Antibody recognition of a chemoreceptor zinc-binding domain

A tryptophan, the only one in the target sequence, lay among the aliphatic and polar side chains of a largely helical site. The target was a chemoreceptor zinc-binding domain-containing protein from Methylococcaceae, or possibly one domain of it, and the binder was an antibody Fv.

Target sequence: MISFSNYMVQHVLYINGIQKCLKQHTEFNHKKPTECAFGKMFYADIKPKLDAFPKNKQDVIHELEQTHTAFHNAALRISHDNPDIEAAKQDAWLYSSKLINLLNGLEKM

Starting Fv: VH: QVQLVQSGAEVKKPGASVKVSCKGSGYNFTYYFIHWVRQAPGQRLEWIGEIQAKLNLKYYNQKFKGRVTLTVDISASTAYMELSSLRSEDTAVYYCARGSLVGLLPAGLSVWGQGTLVTVSS VL: DVVMTQSPLSLPVTPGEPASISCRSSQSNLLSDLLNNLNWYLQKPGQSPQLLIYGVSDRASGVPDRFSGSGSGTDFTLKISRVEAEDVGVYYCMQNLFGSATFGQGTKVEIK

Here is the predicted structure of the unmutated complex.
Amino acid sequence: MISFSNYMVQHVLYINGIQKCLKQHTEFNHKKPTECAFGKMFYADIKPKLDAFPKNKQDVIHELEQTHTAFHNAALRISHDNPDIEAAKQDAWLYSSKLINLLNGLEKM
Amino acid sequence: QVQLVQSGAEVKKPGASVKVSCKGSGYNFTYYFIHWVRQAPGQRLEWIGEIQAKLNLKYYNQKFKGRVTLTVDISASTAYMELSSLRSEDTAVYYCARGSLVGLLPAGLSVWGQGTLVTVSS
Amino acid sequence: DVVMTQSPLSLPVTPGEPASISCRSSQSNLLSDLLNNLNWYLQKPGQSPQLLIYGVSDRASGVPDRFSGSGSGTDFTLKISRVEAEDVGVYYCMQNLFGSATFGQGTKVEIK
């Protein structure tokens, strides 16, 4: 049984980790999309079974994967050494909001 | 200085549509959600929806989803809320507001437009 | 959908005394529990709403420290340690979830 609520928990814990580092002016230990808790579950439990979902749900799950990857690509640039850190934070916020909305939609389907 | 300036008051008949504008200045307009909130006379604030232009993200209160359309003109840094099939119950002050960001998290609606009175009467 | 219920709806106050406003959500959900996205607004007579508190307990810029927020789960409180005449108006709680937001009914605070 797949619960998208667990993916929501892991994503929010990840952004709260980044948020804590930003507040404390410390560096966050960024992970690749495949290496975070969200990614480990997704690539173990959802991706291999994608064809078993209804087609409309498959399309949303594909968009979820792309959005999660885009979030990590933006979040990776969140470092106090990066002169473009404000753009990186804005991009990560936007992809995070999209990811959360996709998860909410999947939970209701 | 971050500002949101709305279009002027409107008087409409039932069944018509209204389009309210909200021009933003002093920030990167496309990166932030613009929220729309209304307040009928003597009533609570009521959330209508939100739009973000950079990723074309649009979310609506289900109460309004069939009647409201949110758009952005990026070149004019202006958001629009169009409400169709107007009823007398839609008489309200309509506000736009910008979502705030602290780090990666939303921090409430920190900047509000001045409001636009829409009066629907026969 | 989440319903936000405020108590009291009308709050006559004496300047210099404390005031407290309660806000209860009809349900706790995963996103609201994890993000602490409960906000408080003041709408002074004839004005647009203004943000007072975000993230349950964080004061917005320029908000005096006599305002404080607290709570968790479904139950939240705004406190004014010593009410001043400029604090009159209608106070709203709001829960902001990505793609959804809900205001409480409002609490009208006025000098008695």
């Amino acid at each position: 049984m797949i619960s998208f609520s667990n993916y929501m928990v892991q994503h929010v814990l990840y952004i709260n980790g980044i948020q804590k580092c930003l507040k404390q002016h410390t560096e966050f230990n960024h992970k690749k999309p495949t290496e975070c808790a969200f990614g480990k579950m997704f690539y173990a439990d959802i991706k291999p079974k994608l064809d078993a979902f209804p087609k409309n749900k498959q399309d949303v799950i594909h968009e979820l994967e792309q959005t999660h990857t885009a979030f990590h690509n933006a979040a990776l640039r969140i470092s106090h050494d990066n002169p473009d850190i404000e753009a990186a934070k804005q991009d990560a916020w936007l992809y995070s909001s999209k990811l959360i909305n996709l998860l909410n939609g999947l939970e209701k389907m | 200085q971050v500002q949101l300036v709305q279009s002027g008051a409107e008087v409409k008949k039932p069944g018509a549509s209204v389009k309210v504008s909200c021009k933003g200045s002093g920030y990167n307009f496309t990166y932030y959600f613009i929220h729309w909130v209304r307040q009928a006379p003597g009533q609570r604030l009521e959330w209508i929806g939100e739009i973000q232009a950079k990723l074309n993200l649009k979310y609506y209160n289900q109460k309004f989803k069939g009647r409201v359309t949110l758009t952005v003109d990026i070149s004019a840094s202006t958001a629009y809320m169009e409400l169709s099939s107007l009823r007398s119950e839609d008489t309200a002050v309509y506000y736009c507001a910008r979502g705030s960001l602290v780090g990666l998290l939303p921090a409430g609606l920190s900047v509000w437009g001045q409001g636009t009175l829409v009066t629907v009467s026969s | 959908d989440v319903v936000m219920t405020q108590s009291p709806l009308s709050l006559p106050v004496t300047p210099g005394e404390p005031a407290s406003i309660s806000c209860r959500s009809s349900q706790s959900n995963l996103l609201s529990d994890l993000l602490n996205n409960l906000n408080w607004y003041l709408q002074k007579p004839g004005q647009s709403p203004q943000l007072l508190i975000y993230g349950v307990s964080d004061r917005a810029s320029g908000v005096p420290d006599r305002f404080s927020g607290s709570g968790s789960g479904t139950d939240f409180t705004l406190k004014i340690s010593r009410v001043e005449a400029e604090d009159v108006g209608v106070y709203y709680c709001m829960q902001n979830l990505f793609g959804s937001a809900t205001f409480g009914q409002g609490t009208k605070v006025e000098i008695k």

The prefixes H: and L: mark the binder's heavy and light chains, and residues without a prefix belong to the target. Numbering is sequential along each chain and follows no antibody scheme. Each candidate was made from the best design so far, called the reference, and compared with it. All structures and binding outcomes were computational predictions, not measurements, and may be mistaken.

1. Next to the reference, the H:Y31W candidate was predicted to bind the target worse. In CDR-H1, the tyrosine had rested against Q90, and the larger tryptophan did the same without finding another partner. In CDR-H3, H:L104 gained W93 and lost I78. These small changes did not clearly explain the decline, and the tyrosine was kept.

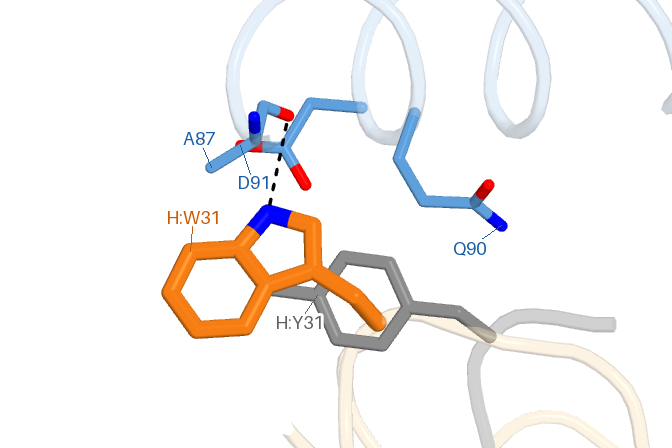
H:Y31W is shown near A87, Q90 and D91, with the old side chain in gray, the new one in orange and the target residues in blue. Dashes in these pictures mark polar contacts in a single prediction; a bond that most other predictions lack is treated as absent in the text.

2. Predicted affinity after H:K54H and H:G103Y stood far below that of the reference. H:K54 in CDR-H2 had formed a salt bridge with D91 and lain against L94; histidine, shorter and mostly uncharged, kept only L94. In CDR-H3, the glycine had grazed Q19, L22 and K89, whereas the tyrosine merely brushed S97. The binder shifted on the target, and the backbone hydrogen bonds from H:V102 and H:L104 to Q19 disappeared. Either the missing charge or the added bulk could have been responsible, and neither replacement was retained.

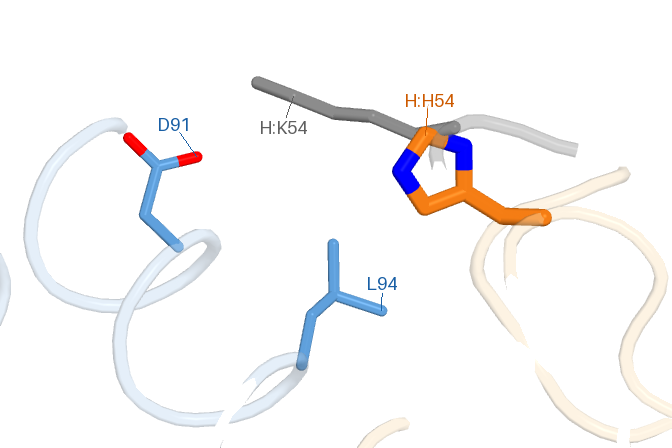
H:K54H is shown beside target residues D91 and L94.

3. The H:L55K candidate's affinity probably sank below that of the reference, according to the prediction. This CDR-H2 leucine had covered L94 and Y95, but lysine reached only L94, which the neighbouring H:K54 now released. A new hydrogen bond from H:Y59 to the backbone of K98 evidently did not compensate. The patch seemed to prefer a branched, nonpolar side chain, and leucine stayed.

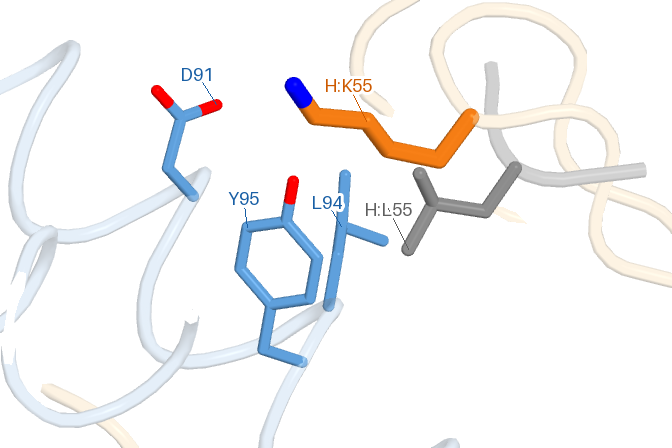
H:L55K is shown with target residues D91, L94 and Y95.

4. Compared with the reference, the candidate carrying H:K54M and L:L34E was predicted to bind far worse. It could not be placed reliably on the target, so its contacts were unknown. Methionine lacked the charge needed for the D91 salt bridge. Glutamate put a charge into CDR-L1 where leucine had lain against V9 and V12 while its backbone bonded to N16. Both were plausible liabilities, and the pair was discarded.

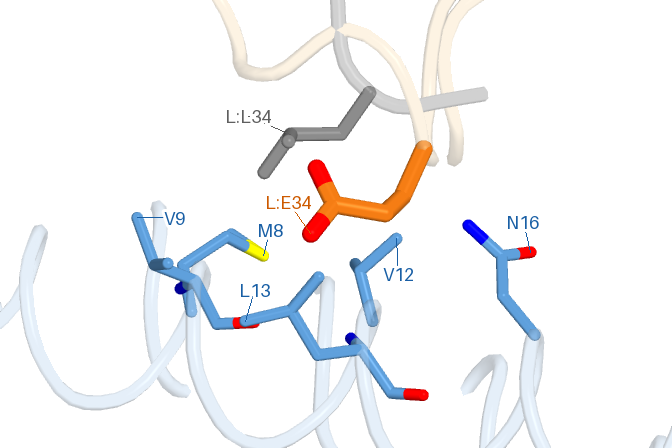
L:L34E is shown near target residues M8, V9, V12, L13 and N16, with the candidate laid onto the earlier design's pose.

5. Computed affinity after H:Q52D and H:L105F stood about level with that of the reference. Aspartate preserved the contact that the CDR-H2 glutamine had made with L94. In CDR-H3, phenylalanine kept the leucine's partners, I15 and Q19, and extended to N16. H:Y31 also met A87, and H:F33 met L94. The broader contact brought no evident net benefit, so the reference was unchanged.

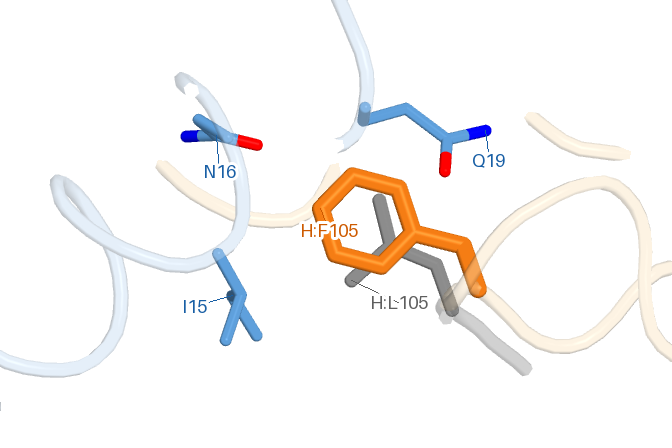
H:L105F is shown among target residues I15, N16 and Q19.

6. With H:G103T and L:L34Y, affinity was expected to sink far below that of the reference. No dependable bound arrangement emerged. Threonine, branched close to the backbone, may have denied CDR-H3 a conformation that glycine allowed near Q19, L22 and K89. Tyrosine may equally have fitted poorly in the leucine's place against V9 and V12. The effects could not be separated, and both replacements were dropped.

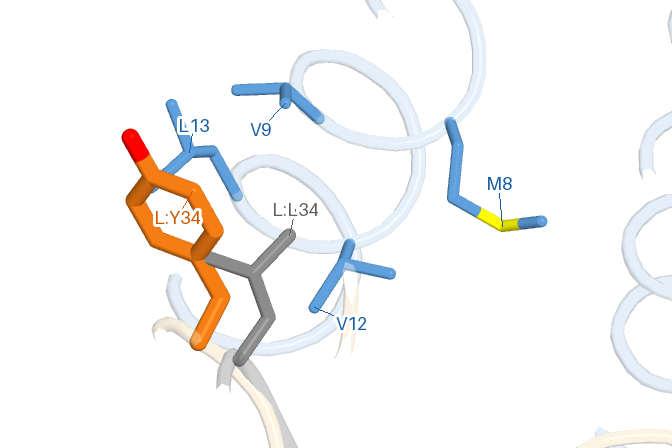
L:L34Y is shown near target residues M8, V9, V12 and L13, with the candidate superimposed on the earlier design's pose.

7. Next to the reference, the candidate with H:L57F and L:L34D bound worse in the prediction. In CDR-H2, phenylalanine leaned on L94, whereas leucine had leaned on K98. The light-chain aspartate lay against N16 and hydrogen-bonded to it, but gave up V9 and V12, and L:L30 also lost V9. Uncovering these valines was a plausible cost, although the heavy-chain replacement may have contributed. Neither was carried forward.

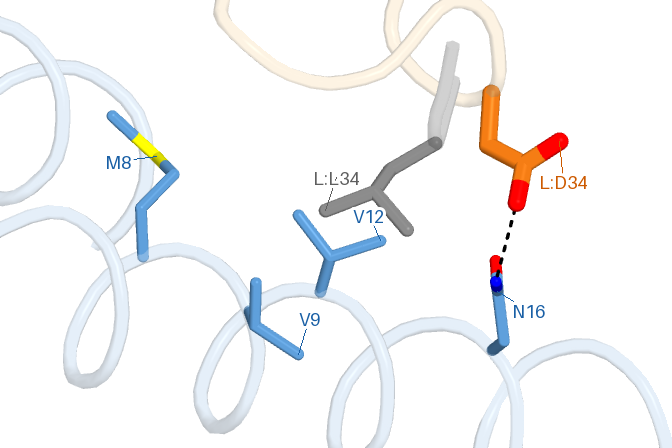
L:L34D is shown with target residues M8, V9, V12 and N16.

8. Modelled affinity after H:L57K stood far below that of the reference. Leucine had nestled against K98, whose long methylene chain can serve as a nonpolar surface, but the new lysine scarcely reached it. Repulsion between the positive charges was a likely cause. Added contacts elsewhere, with Q90 and A92, did not offset the loss, and the candidate was set aside.

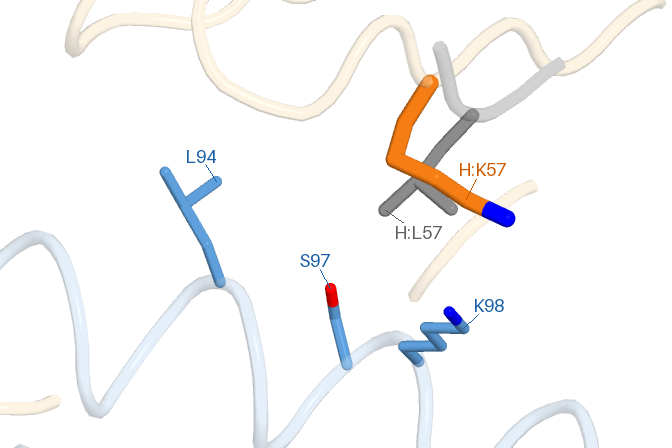
H:L57K is shown beside target residues L94, S97 and K98.

9. With H:Y31V and H:L105F, predicted affinity probably stayed level with that of the reference. Valine met Q90 as tyrosine had, suggesting that this contact did not require an aromatic ring. Phenylalanine again added N16 to I15 and Q19, while H:L104 lost I78. Together with candidate 5, this suggested that a larger residue at H:105 was tolerated without clear advantage. The starting design remained the reference.

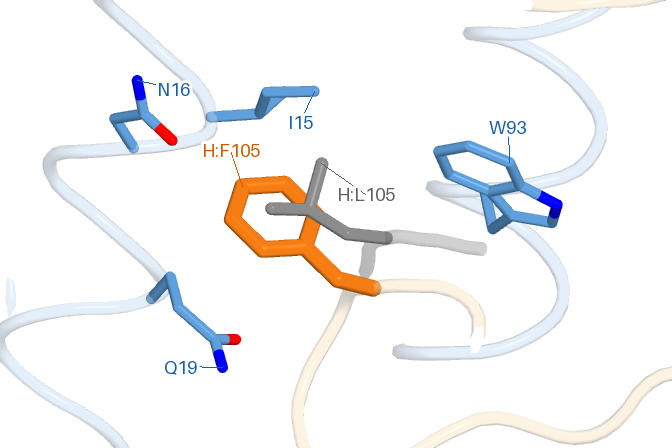
H:L105F is shown with target residues I15, N16, Q19 and W93.

10. Set against the reference, the candidate with H:L57Y and H:G99L was predicted to bind better. Tyrosine kept the leucine's contact with K98, spread onto L94 and formed a hydrogen bond with N101. In CDR-H3, the glycine had made no lasting contact, and its successor only grazed W93. Meanwhile H:Y31, H:Y32 and H:F33 settled against A87, Q90 and L94 respectively, although H:K54 lost L94. The gain could have come from the tyrosine's reach or from the new leucine bracing the neighbouring loops; this comparison alone could not decide. Both replacements entered the new reference.

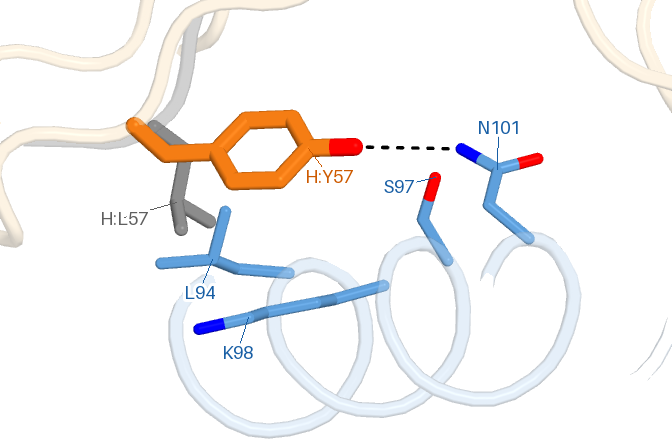
H:L57Y is shown near target residues L94, S97, K98 and N101, with the old binder laid onto the new pose.

11. Predicted affinity after L:L35H stood below that of the reference. The CDR-L1 leucine had sat against V12, which histidine only skimmed, and no other contact changed. The flat, polar imidazole was presumably a poorer partner for the valine's methyl groups. Leucine was retained.

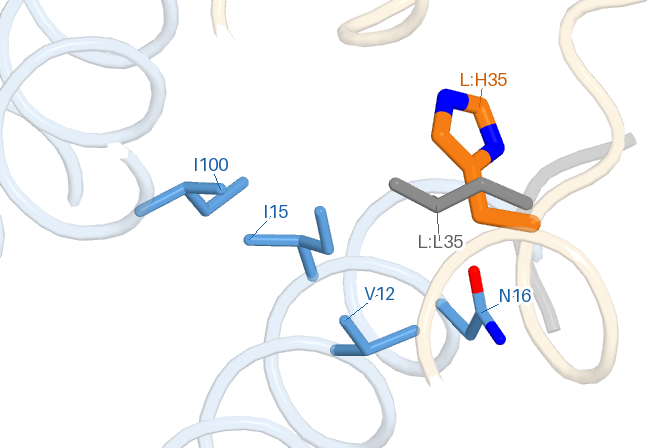
L:L35H is shown among target residues V12, I15, N16 and I100.

12. With H:Q52N and L:N29S, computed affinity probably rose above that of the reference. Asparagine, a methylene shorter than glutamine, still met L94. The CDR-L1 position had no persistent target contact as either asparagine or serine. The gains appeared nearby: H:K54 lay against both D91 and L94, and L:L34 reached L13, although H:L104 lost W93. The smaller side chains may have let their loops settle more favorably, but neither could be credited alone. This candidate became the reference.

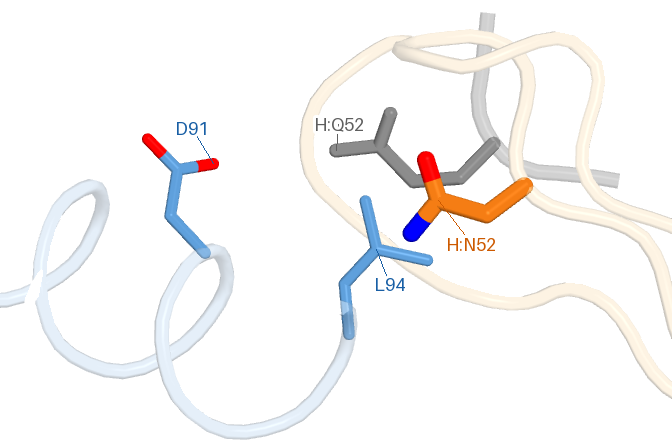
H:Q52N is shown beside target residues D91 and L94.

13. Next to the reference, the candidate with H:F33D and H:L101R was modelled as binding worse. The CDR-H1 phenylalanine had covered W93 and L94, whereas aspartate barely reached W93. In CDR-H3, arginine kept the leucine's contacts with Q90 and W93 but lost K89. Surrounding contacts also rearranged, with H:N52 leaving L94. Exchanging nonpolar side chains for charged ones beside the tryptophan was probably costly, though the share of each was unknown. Both were rejected.

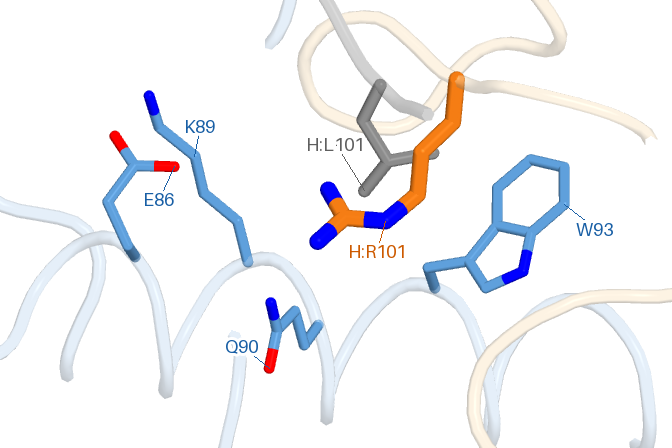
H:L101R is shown with target residues E86, K89, Q90 and W93.

14. Expected affinity after H:K54Y stood far below that of the reference. Tyrosine still touched L94 but lost all contact with D91, including the salt bridge, and H:F33 and H:N52 withdrew from L94. As a single replacement, this tied the decline to H:54. The similar outcomes of the paired histidine and methionine replacements supported the inference that the lysine's charge and reach mattered. Lysine was kept.

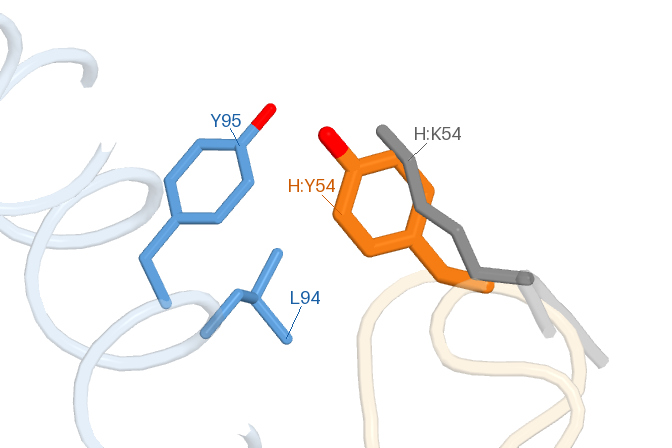
H:K54Y is shown near target residues L94 and Y95, with the old binder superimposed on the new pose.

15. The H:Y57L candidate's affinity probably rose above that of the reference, by the prediction. The restored leucine touched only K98, giving up the tyrosine's contacts with L94 and S97 and its hydrogen bond to N101. Elsewhere H:Y31 gained Q90, H:F33 gained S97 and H:L104 regained W93, while H:L99 left W93 and H:L101 left K89. These exchanges did not clearly explain the improvement, although an exposed hydrogen bond often adds little because water competes for it. The result suggested that H:G99L had supplied the benefit in candidate 10, with the caution that the background had since changed. The reversion was kept.

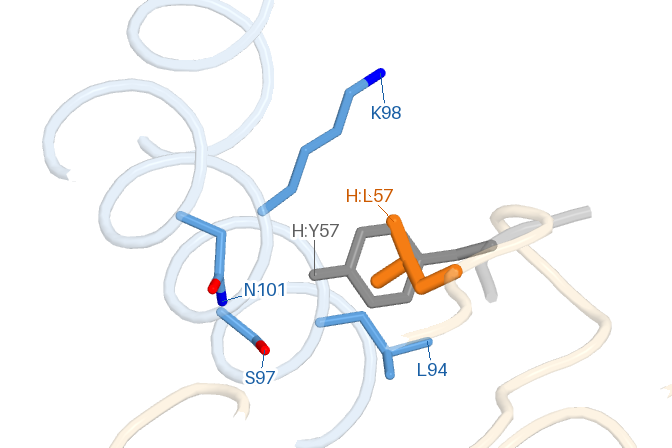
H:Y57L is shown with target residues L94, S97, K98 and N101.

Candidate 15 was the best design overall. It differed from the start by H:Q52N, H:G99L and L:N29S, had a confidently modelled interface, and was predicted to bind far better than the starting Fv.

Final Fv: VH: QVQLVQSGAEVKKPGASVKVSCKGSGYNFTYYFIHWVRQAPGQRLEWIGEINAKLNLKYYNQKFKGRVTLTVDISASTAYMELSSLRSEDTAVYYCARLSLVGLLPAGLSVWGQGTLVTVSS VL: DVVMTQSPLSLPVTPGEPASISCRSSQSSLLSDLLNNLNWYLQKPGQSPQLLIYGVSDRASGVPDRFSGSGSGTDFTLKISRVEAEDVGVYYCMQNLFGSATFGQGTKVEIK

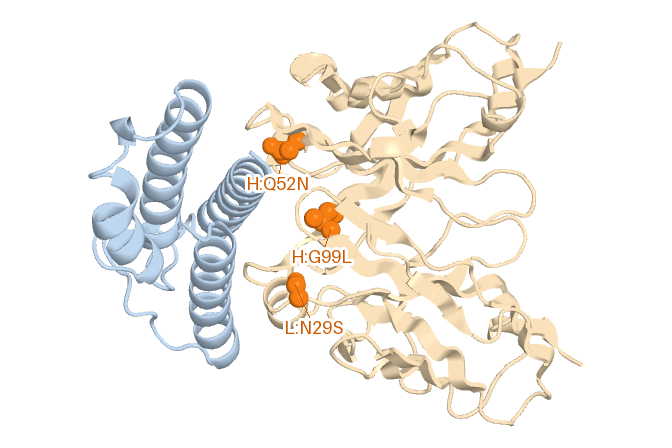
The whole final complex is shown with the target in pale blue, the binder in pale orange and the side chains that differ from the start as orange spheres.

The predictions favored a largely nonpolar binding surface with a well-placed positive charge, H:K54, opposite D91. Beside it they favored leucine at H:55 against L94 and Y95, and at H:57 against K98. H:F33, H:L101, H:L104, H:P106 and L:F98 covered the region around W93 and L94, while the backbones of H:V102 and H:L104 bonded to Q19. The light-chain leucines L:L30, L:L31, L:L34 and L:L35 covered the patch of M8, V9, V12 and L13, with a backbone bond from L:L34 to N16. Several of these residues were never varied, so their roles rested on modelled contacts alone.

The predictions also favored the combination of leucine at H:99, asparagine at H:52 and serine at L:29, which appeared to act mainly through their neighbours. They disfavored removing the lysine at H:54, adding one at H:55 or H:57, and placing polar or charged groups against V12 or beside W93. Glycine appeared the safer choice at H:103, although it was replaced only in paired changes. Larger aromatic side chains at H:31, H:57 and H:105 showed no clear advantage, even where they touched more of the target.